# Fitting an antibody to the helices of GrpE

A helical surface rich in charged residues poses a chemical problem: a binder must cover the nonpolar patches without stranding nearby charges away from water or a partner. Here that surface belongs to the nucleotide exchange factor GrpE from a Chloroflexota bacterium, and the binder is an antibody Fv.

Target sequence: MPDQQNDLRATEESIQRDADTLKRLEEEKTDLDPRDARVDRISEQVEEVAKGLRDKAVAERELSHEI

Starting antibody: VH: QVQLPESGPRLVKPSETLSLTCSVSGESINYVHSAWTWIRQHPGKGLEWIGNILYNGRTNYSPSLKTRLTISIDTSKNQFYLRLNSATAADTAVYYCARRYILRLPGIPLYTDIDVWGQGTTVTVSS VL: DIVMTQSPLSLPVTPGEPASISCRSSQSLLNFLGITFLDWYLQKPGQSPQLLIYLVSARFSGVPDRFSGSGSGTYFTLKISRVEAEDVGVYYCMQSLESTPTFGQGTKVEIK

The predicted pose of the binder on its target:
């Protein structure tokens, strides 16, 4: 039980960190000229973070039902 | 297992208040990942979300019902309630209480799926 | 409000055959976290609805693997690879992107 609660909390914190990263990346992209080469790189980073974040959301939901 | 039996009067007269109770068992109503939810289904029709309430008393109401609607929570009894004022025949439906999952983020709840449903109770609004 | 439109509204099926139900939203269901908020529910005759699929494609606990969900943006599909008699009922999609969720009209699946 305590290990599952710690895992849930760690997952919630990881989701928060990813959400903060996405916000920072989108703000950086918004400040750039749309044709800047960095826009494509940032968009790839956003896609990677978002993909991982969906998996974490599934994990959080599964952990929350075990507690 | 979490169970959500609904209870309350099955016959309501027009202009009176429709009142239902959901008794939550198998889980504390204070759970931060749960939004305690009311949904109804008119005869032969689809599902209509009514509203939900969180452990801290925060509510969200269907725009079409919000002027007549109150959802409340009593943590000491592990229950939440539906009150719909000024009932009409159009409020005749099966009423479900349900648990809606909240993806936990600091400061902002993200509502998701509805994974536990009560058995439903039929309320008829008629003279 | 986000409008959810299902197709078909009625789906007669033969046991053992595949079935497919589509759901279209009036706007993208992708949130700022890159997560898409679309669920599928089944209401068997005389029963309460039950969750089948959440977050587009995640099967809820106890749901058979013959059920699968897919889609993105505004268009989503629920597939049953081999329909069984116990799969009859009304299927609903629901968006949960907003705090006010909305359901599709339902698709009635029945044995022909």
């Amino acid at each position: 039980m305590p290990d599952q609660q710690n895992d849930l909390r760690a997952t919630e914190e990881s989701i928060q960190r990813d959400a903060d990263t996405l916000k920072r990346l989108e703000e950086e992209k918004t400040d750039l000229d749309p044709r800047d080469a960095r826009v494509d790189r940032i968009s790839e980073q956003v896609e990677e973070v978002a993909k991982g974040l969906r998996d974490k959301a599934v994990a959080e939901r599964e952990l929350s039902h075990e507690i | 297992q979490v169970q959500l039996p609904e209870s309350g009067p099955r016959l309501v007269k027009p202009s009176e208040t429709l009142s239902l109770t959901c008794s939550v068992s198998g889980e504390s109503i204070n759970y931060v990942h749960s939004a305690w939810t009311w949904i109804r289904q008119h005869p032969g029709k689809g599902l209509e979300w009514i509203g939900n309430i969180l452990y801290n008393g925060r509510t969200n109401y269907s725009p079409s019902l919000k002027t007549r609607l109150t959802i409340s929570i009593d943590t000491s009894k592990n229950q939440f309630y539906l009150r719909l004022n000024s009932a009409t025949a159009a409020d005749t439906a099966v009423y479900y209480c349900a648990r809606r999952y909240i993806l936990r983020l600091p400061g902002i709840p993200l509502y998701t799926d509805i994974d536990v449903w009560g058995q439903g109770t039929t309320v008829t609004v008629s003279s | 409000d986000i409008v959810m439109t299902q197709s078909p509204l009625s789906l007669p099926v033969t046991p053992g055959e595949p079935a497919s139900i589509s759901c279209r939203s009036s706007q993208s269901l992708l949130n700022f976290l890159g997560i898409t908020f679309l669920d599928w529910y089944l209401q068997k005759p005389g029963q309460s609805p039950q969750l089948l699929i959440y977050l587009v494609s995640a099967r809820f606990s106890g749901v058979p693997d013959r059920f699968s969900g897919s889609g993105s943006g505004t268009y989503f599909t629920l597939k049953i690879s081999r329909v069984e008699a116990e799969d009859v009922g009304v299927y609903y999609c629901m968006q949960s992107l907003e705090s006010t969720p909305t359901f599709g009209q339902g698709t009635k699946v029945e044995i022909k």

All structures and effects on binding described here come from computational prediction, not from experiments. Numbering is sequential along each chain. Antibody residues are marked heavy or light, and all others belong to GrpE. Each step mutates the baseline, the best design so far.

## Light Leu33→Tyr/Gly34→Tyr/Glu98→Lys

Light Leu33 rests against Ala19 and Leu53, light Gly34 grazes Ala50, and light Glu98 has no lasting contact. What do two tyrosines and a lysine bring?

The variant is superior by the score and becomes the baseline. Light Tyr33 keeps the leucine's partners, while light Tyr34 covers Glu26, Val46 and Ala50 and hydrogen-bonds to Glu26. Light Lys98 stays unengaged, and light Ile35 loosens. Filling the space beside the glycine plausibly contributes, although no mutation is isolated.

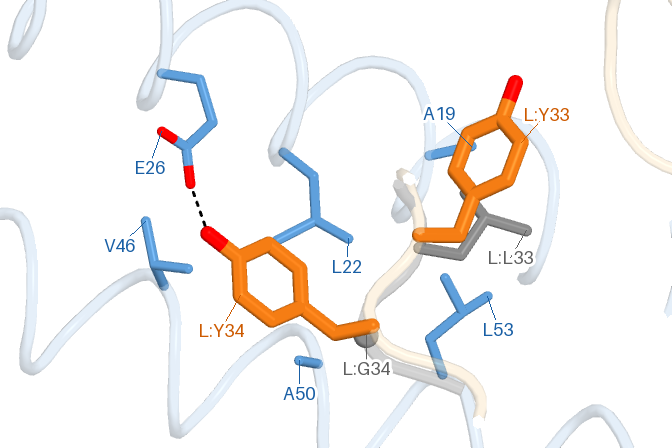
Light Leu33→Tyr/Gly34→Tyr, with old side chains in gray, new ones in orange, and target residues including Ala19, Glu26 and Ala50 in blue. Each close-up shows one of several predicted models, with close polar atoms joined by dashes; a bond that most other predictions lack is treated as absent in the text.

## Light Tyr33→Trp/Ile35→Gly/Arg59→Gly

Light Tyr33 contacts Ala19 and Leu53, light Ile35 brushes Leu53 and Ala57, and light Arg59 skims Glu62. How do a larger ring and two glycines fare?

They are expected to hurt greatly, and no reliable binding arrangement emerges. Tryptophan may crowd the site, or the glycines may slacken their loops.

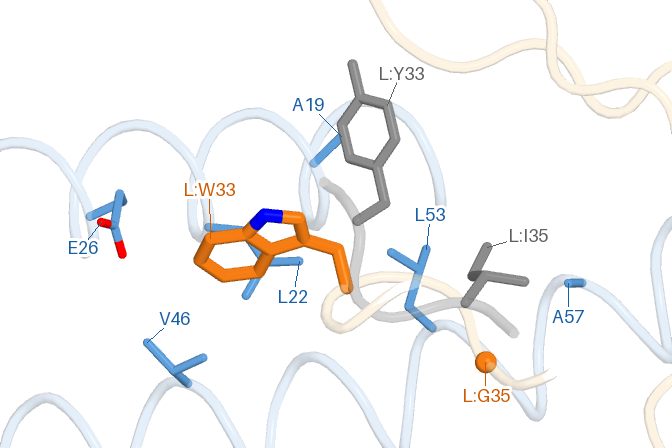
Light Tyr33→Trp/Ile35→Gly beside target Ala19, Leu53 and Ala57.

## Heavy Tyr31→Val, light Tyr54→Phe/Leu55→Ala

Heavy Tyr31 hydrogen-bonds to the Ser64 backbone. Light Tyr54 touches Val58 and Arg61 and bonds to Glu62, while the light Leu55 backbone bonds to Arg54. What happens when all three shrink?

The result is inferior by the score. Light Ala55 keeps its backbone bond, but heavy Val31 disengages and light Phe54 lacks the hydroxyl for Glu62. Bonds to Glu12 and His65 also vanish, so lost polar contacts are a likely cause.

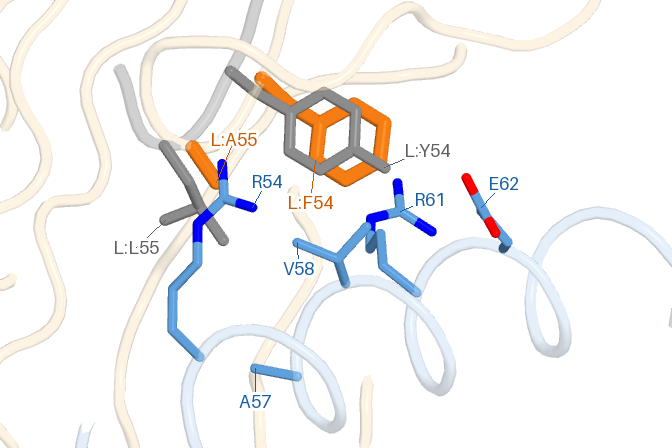
Light Tyr54→Phe/Leu55→Ala with target Arg54, Arg61 and Glu62.

## Heavy Pro106→Tyr, light Tyr34→Asn/Ser57→Leu

Heavy Pro106 lies against Gln16 and Ala19, light Tyr34 spans Glu26, Val46 and Ala50, and light Ser57 hydrogen-bonds to Arg54. Do tyrosine, asparagine and leucine suit these places?

The variant is far inferior by the score and cannot be placed with confidence. Asparagine probably covers less surface, and leucine cannot make serine's bond, but the effects are entangled.

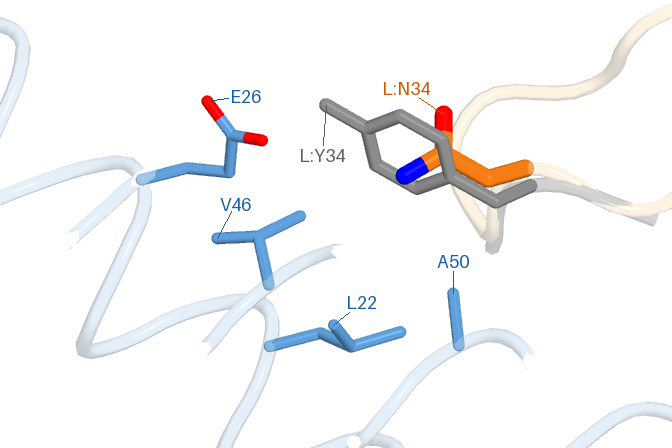
Light Tyr34→Asn, overlaid on the baseline pose near target Glu26, Val46 and Ala50.

## Light Ile35→Leu

Light Ile35 only brushes Leu53 and Ala57. Does moving its branch point matter?

This mutation is expected to help, and it joins the baseline. Light Leu35 settles against Leu53 and Arg54, although light Tyr33 gives up Leu53 and light Ala58 gives up Val58. Branching farther from the backbone seems to fit this helix better.

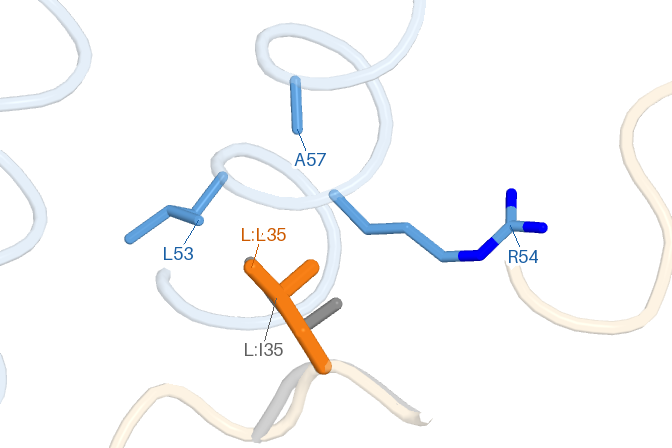
Light Ile35→Leu facing target Leu53, Arg54 and Ala57.

## Light Tyr34→Asn/Leu55→Arg/Arg59→Gly

Light Tyr34 bonds to Glu26 and the light Leu55 backbone to Arg54, while light Arg59 has no steady partner. What follows from asparagine, arginine and glycine here?

By the score, the design is far inferior, with no dependable pose. The lost ring may matter, as may a new positive charge near Arg54.

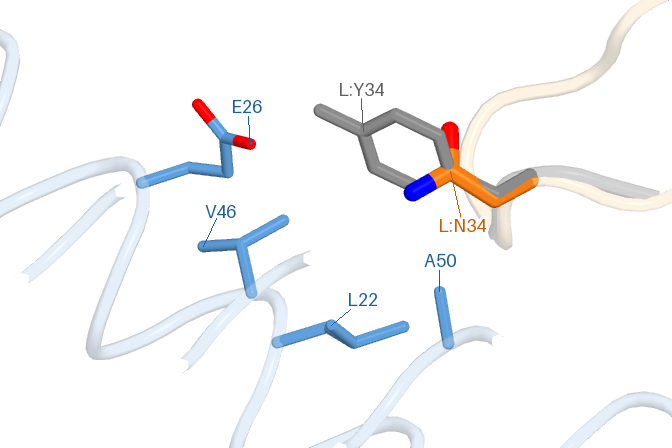
Light Tyr34→Asn on the baseline pose, with target Leu22, Glu26 and Val46.

## Heavy His33→Leu/Asp113→Tyr, light Phe32→Arg

Heavy His33 hydrogen-bonds to Glu12, heavy Asp113 forms a salt bridge with Arg61, and light Phe32 leans on Lys23. How does GrpE receive leucine, tyrosine and arginine instead?

The combination is expected to hurt severely and leaves the pose uncertain. Removing two polar pairings while putting a positive charge beside Lys23 could explain this.

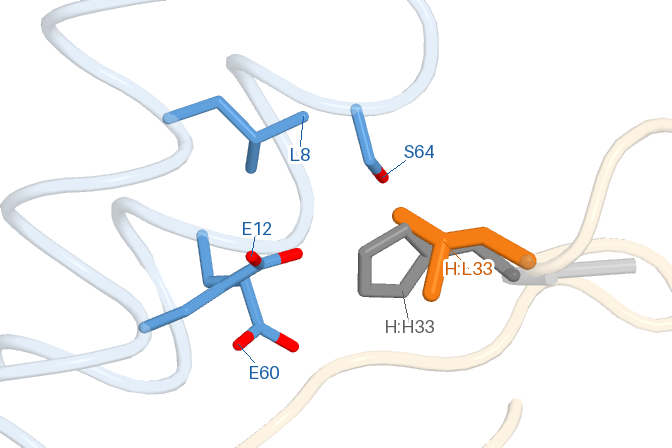
Heavy His33→Leu, superimposed on the baseline pose near target Glu12, Glu60 and Ser64.

## Heavy Tyr101→Arg, light Ala58→Lys/Phe60→Ala

Heavy Tyr101 hydrogen-bonds to Glu60 and the Arg61 backbone. Light Ala58 grazes Arg54 and Val58, and light Phe60 touches Arg61. What do two positive side chains and an alanine do?

They are far inferior by the score. Heavy Arg101 bonds to Ser64 and His65 but sits close to Arg61, which light Ala60 no longer reaches. Light Lys58 meets Val58. Charge repulsion and lost aromatic cover probably outweigh the gains.

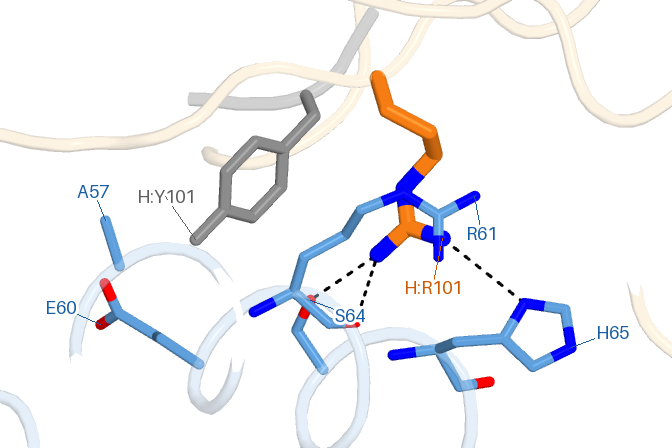
Heavy Tyr101→Arg among target Glu60, Arg61, Ser64 and His65.

## Heavy Ser34→Ile/Tyr101→Glu, light Leu55→Trp

Heavy Ser34 skims His65, heavy Tyr101 engages Glu60, Arg61 and His65, and light Leu55 bonds to Arg54. What about an acid and two bulkier residues?

Together they are expected to hurt. Heavy Ile34 touches His65, heavy Glu101 bonds to it, and light Trp55 covers Ala57, Val58 and Arg61. Like arginine, however, glutamate forfeits the tyrosine's bonds to Glu60 and Arg61, which may be the shared cost.

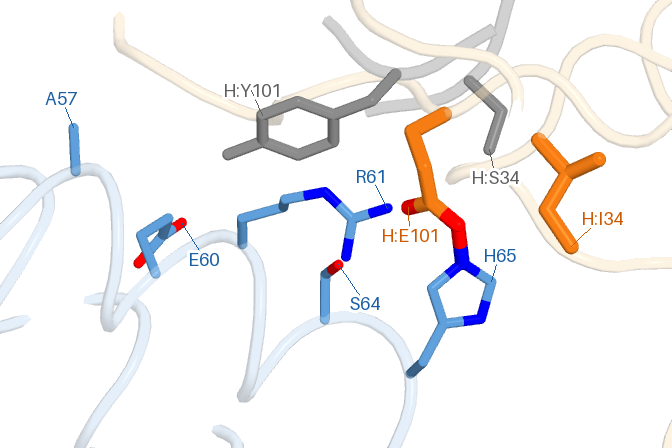
Heavy Ser34→Ile/Tyr101→Glu near target Glu60, Arg61 and His65.

## Light Phe32→Pro

Light Phe32 rests on Lys23. Can proline take its place?

Proline is inferior by the score. It holds no contact, and the antibody adopts a different pose. The aromatic ring may steady the complex against lysine's hydrocarbon stem, or proline may reshape the loop.

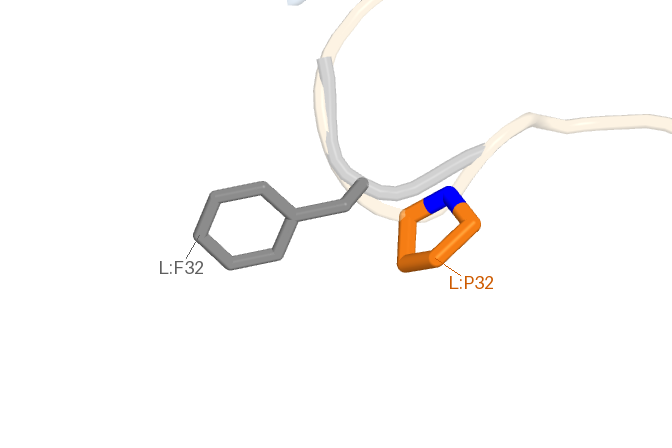
Light Phe32→Pro, with the previous binder overlaid on the new pose.

## Heavy Tyr31→Asn/Leu105→Gln, light Leu55→Ile

Heavy Tyr31 holds Ser64, heavy Leu105 meets Ile15, and light Leu55 bonds to Arg54. How do two amides and an isoleucine compare?

They are expected to hurt badly, and the model finds no convincing placement. Polar glutamine may be a poor partner for Ile15, though the other mutations could contribute.

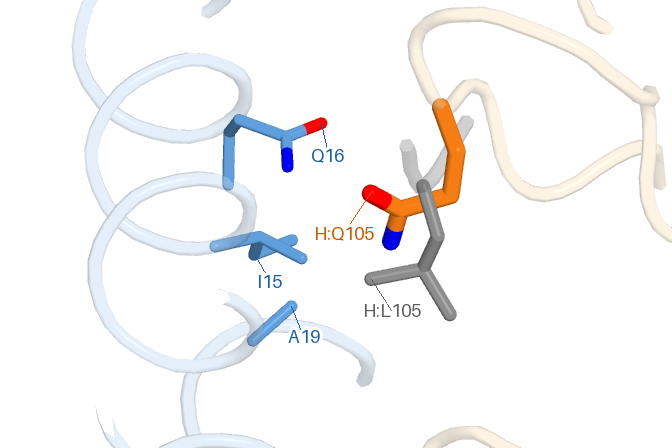
Heavy Leu105→Gln beside target Ile15, Gln16 and Ala19.

## Heavy Arg99→Tyr, light Tyr34→Arg/Tyr54→Trp

Heavy Arg99 bonds to His65, light Tyr34 bonds to Glu26, and light Tyr54 touches Arg61. What comes of redistributing rings and charge?

This variant is far inferior by the score. Without a trustworthy pose, contacts cannot show which mutation is responsible.

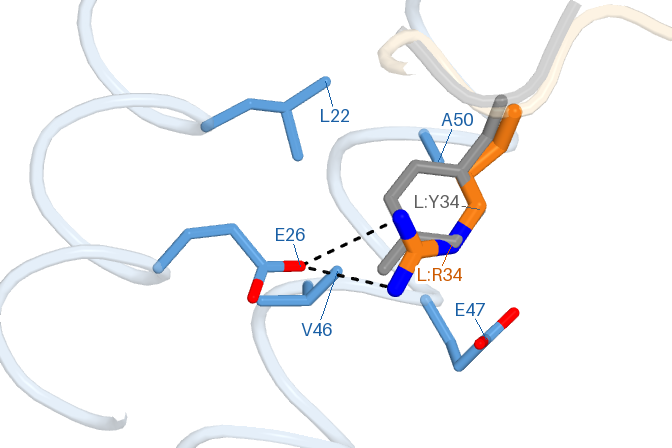
Light Tyr34→Arg near target Glu26, Val46 and Glu47.

## Light Tyr34→Arg

Light Tyr34 covers Val46 and Ala50 while bonding to Glu26. What does arginine, which could pair with that acid, do alone?

It is expected to hurt greatly, again leaving no reliable pose. This partly nonpolar patch seems to prefer a ring to a flexible, charged chain.

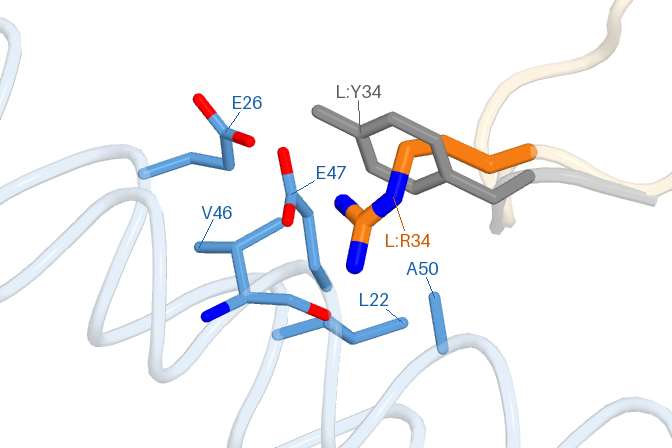
Light Tyr34→Arg, placed on the baseline pose beside target Glu26, Val46 and Ala50.

## Light Phe32→Tyr/Leu35→Asn/Tyr54→Phe

Light Phe32 contacts Lys23, light Leu35 contacts Leu53 and Arg54, and light Tyr54 contacts Arg61. What if one ring gains a hydroxyl, another loses one, and leucine becomes asparagine?

The outcome is far inferior by the score, and the docking is unresolved. Polar asparagine beside Leu53 is one suspect, but it is not tested alone.

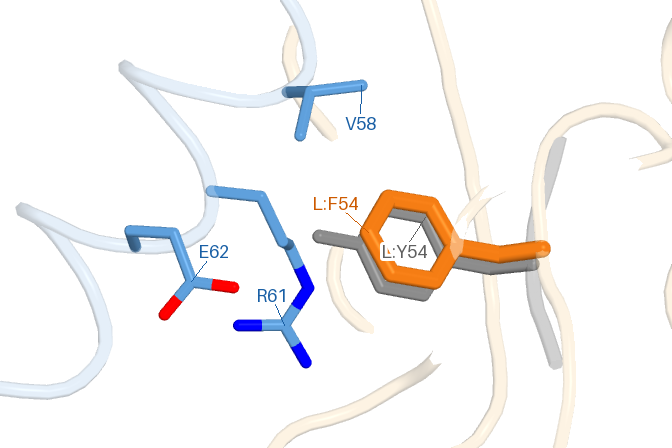
Light Tyr54→Phe with target Val58, Arg61 and Glu62.

## Light Tyr54→Ser

Light Tyr54, a framework residue, lies against Arg61. Is a hydroxyl without the ring enough?

The mutation is expected to hurt. Light Ser54 merely grazes Arg54, and light Phe32 leaves Lys23. The ring's reach toward Arg61 appears useful.

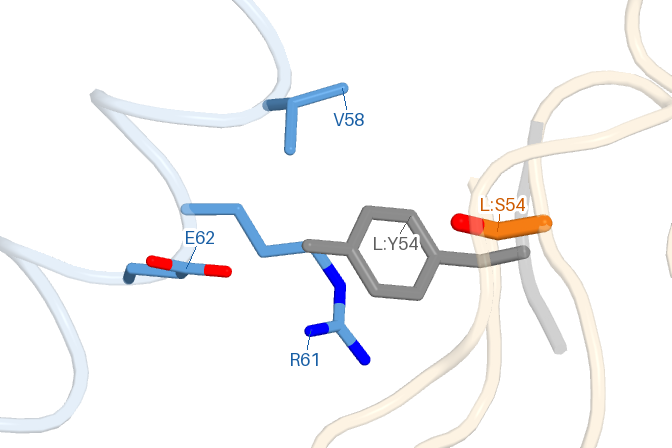
Light Tyr54→Ser opposite target Val58, Arg61 and Glu62.

## Heavy Ile102→Val

Heavy Ile102 scarcely reaches Glu60. What does removing one carbon change?

The score is essentially level, so the baseline stays. Valine makes the same glancing contact, suggesting that the extra carbon contributes little.

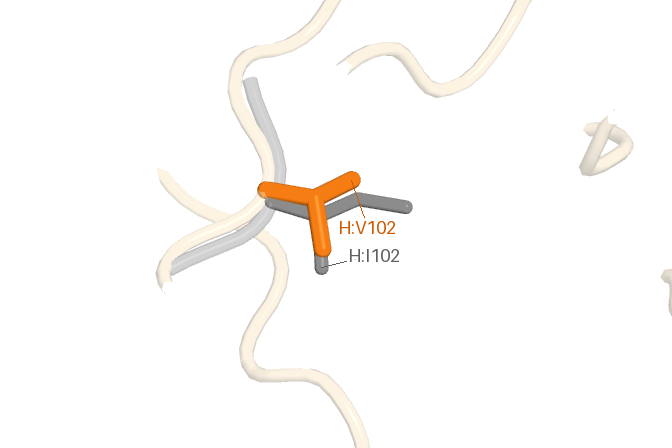
A close view of heavy Ile102→Val.

## Heavy Ala35→Gly/Arg58→Asn/Arg100→Ala

None of these heavy residues touches GrpE steadily. Can smaller replacements make a difference?

The trio is superior by the score and is carried forward. Heavy Ala100 only brushes His65, but heavy Ser34 and the heavy His33 backbone gain hydrogen bonds to it. Some contacts lapse, including the heavy Tyr101 bond to Arg61. The effect is probably indirect, perhaps through loops resettling around His65, and no single mutation can be credited.

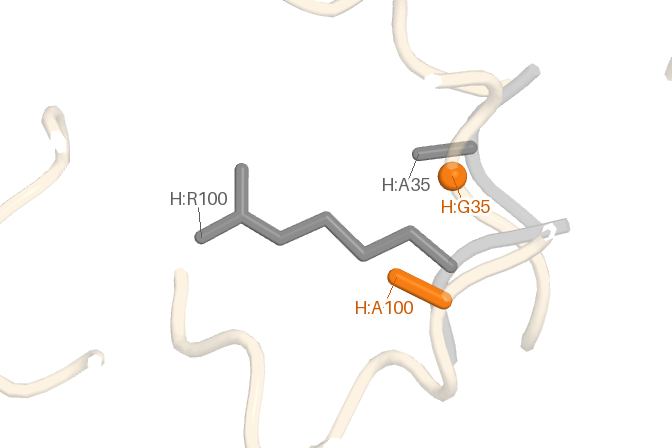
A close view of heavy Ala35→Gly/Arg100→Ala.

## The resulting design

The best design combines light Leu33→Tyr/Gly34→Tyr/Ile35→Leu/Glu98→Lys with heavy Ala35→Gly/Arg58→Asn/Arg100→Ala. It is far superior to the start by the score, and its interface is predicted with moderate confidence.

Final antibody: VH: QVQLPESGPRLVKPSETLSLTCSVSGESINYVHSGWTWIRQHPGKGLEWIGNILYNGNTNYSPSLKTRLTISIDTSKNQFYLRLNSATAADTAVYYCARAYILRLPGIPLYTDIDVWGQGTTVTVSS VL: DIVMTQSPLSLPVTPGEPASISCRSSQSLLNFYYLTFLDWYLQKPGQSPQLLIYLVSARFSGVPDRFSGSGSGTYFTLKISRVEAEDVGVYYCMQSLKSTPTFGQGTKVEIK

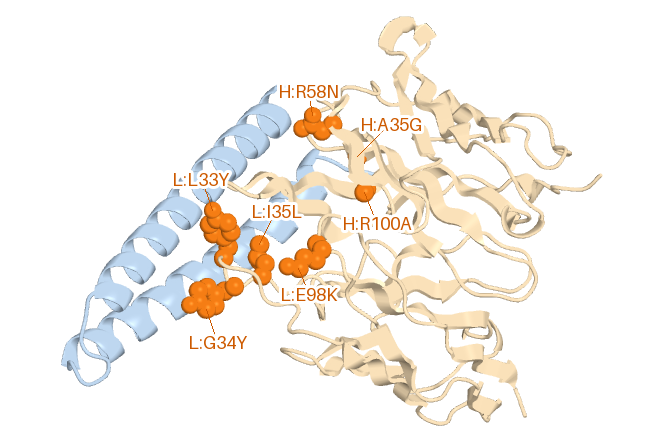
The whole complex, with GrpE in pale blue, the antibody in pale orange and mutated side chains as orange spheres.

## What GrpE asks of a binder

On the light chain, the predictions favor tyrosine at 34 to pair with Glu26 while covering Val46 and Ala50, leucine at 35 against Arg54, phenylalanine at 32 against Lys23, and tyrosine at 54 against Arg61.

On the heavy chain, they favor keeping a polar network: heavy Asp113 and heavy Asp115 with Arg61, heavy Tyr101 with Glu60, heavy His33 with Glu12, and heavy Ser34 and heavy Arg99 with His65. Leucines at heavy 103 and 105 cover Ile15, and small residues at heavy 35 and 100 may give the loops room. This evidence is less direct, since it comes from modelled contacts and grouped mutations.

The predictions disfavor trading the interface's rings for small or charged side chains, even with an opposite charge nearby. More tentatively, they argue against polar replacements for the leucines at light 35 and heavy 105, and against added positive charge beside Arg61.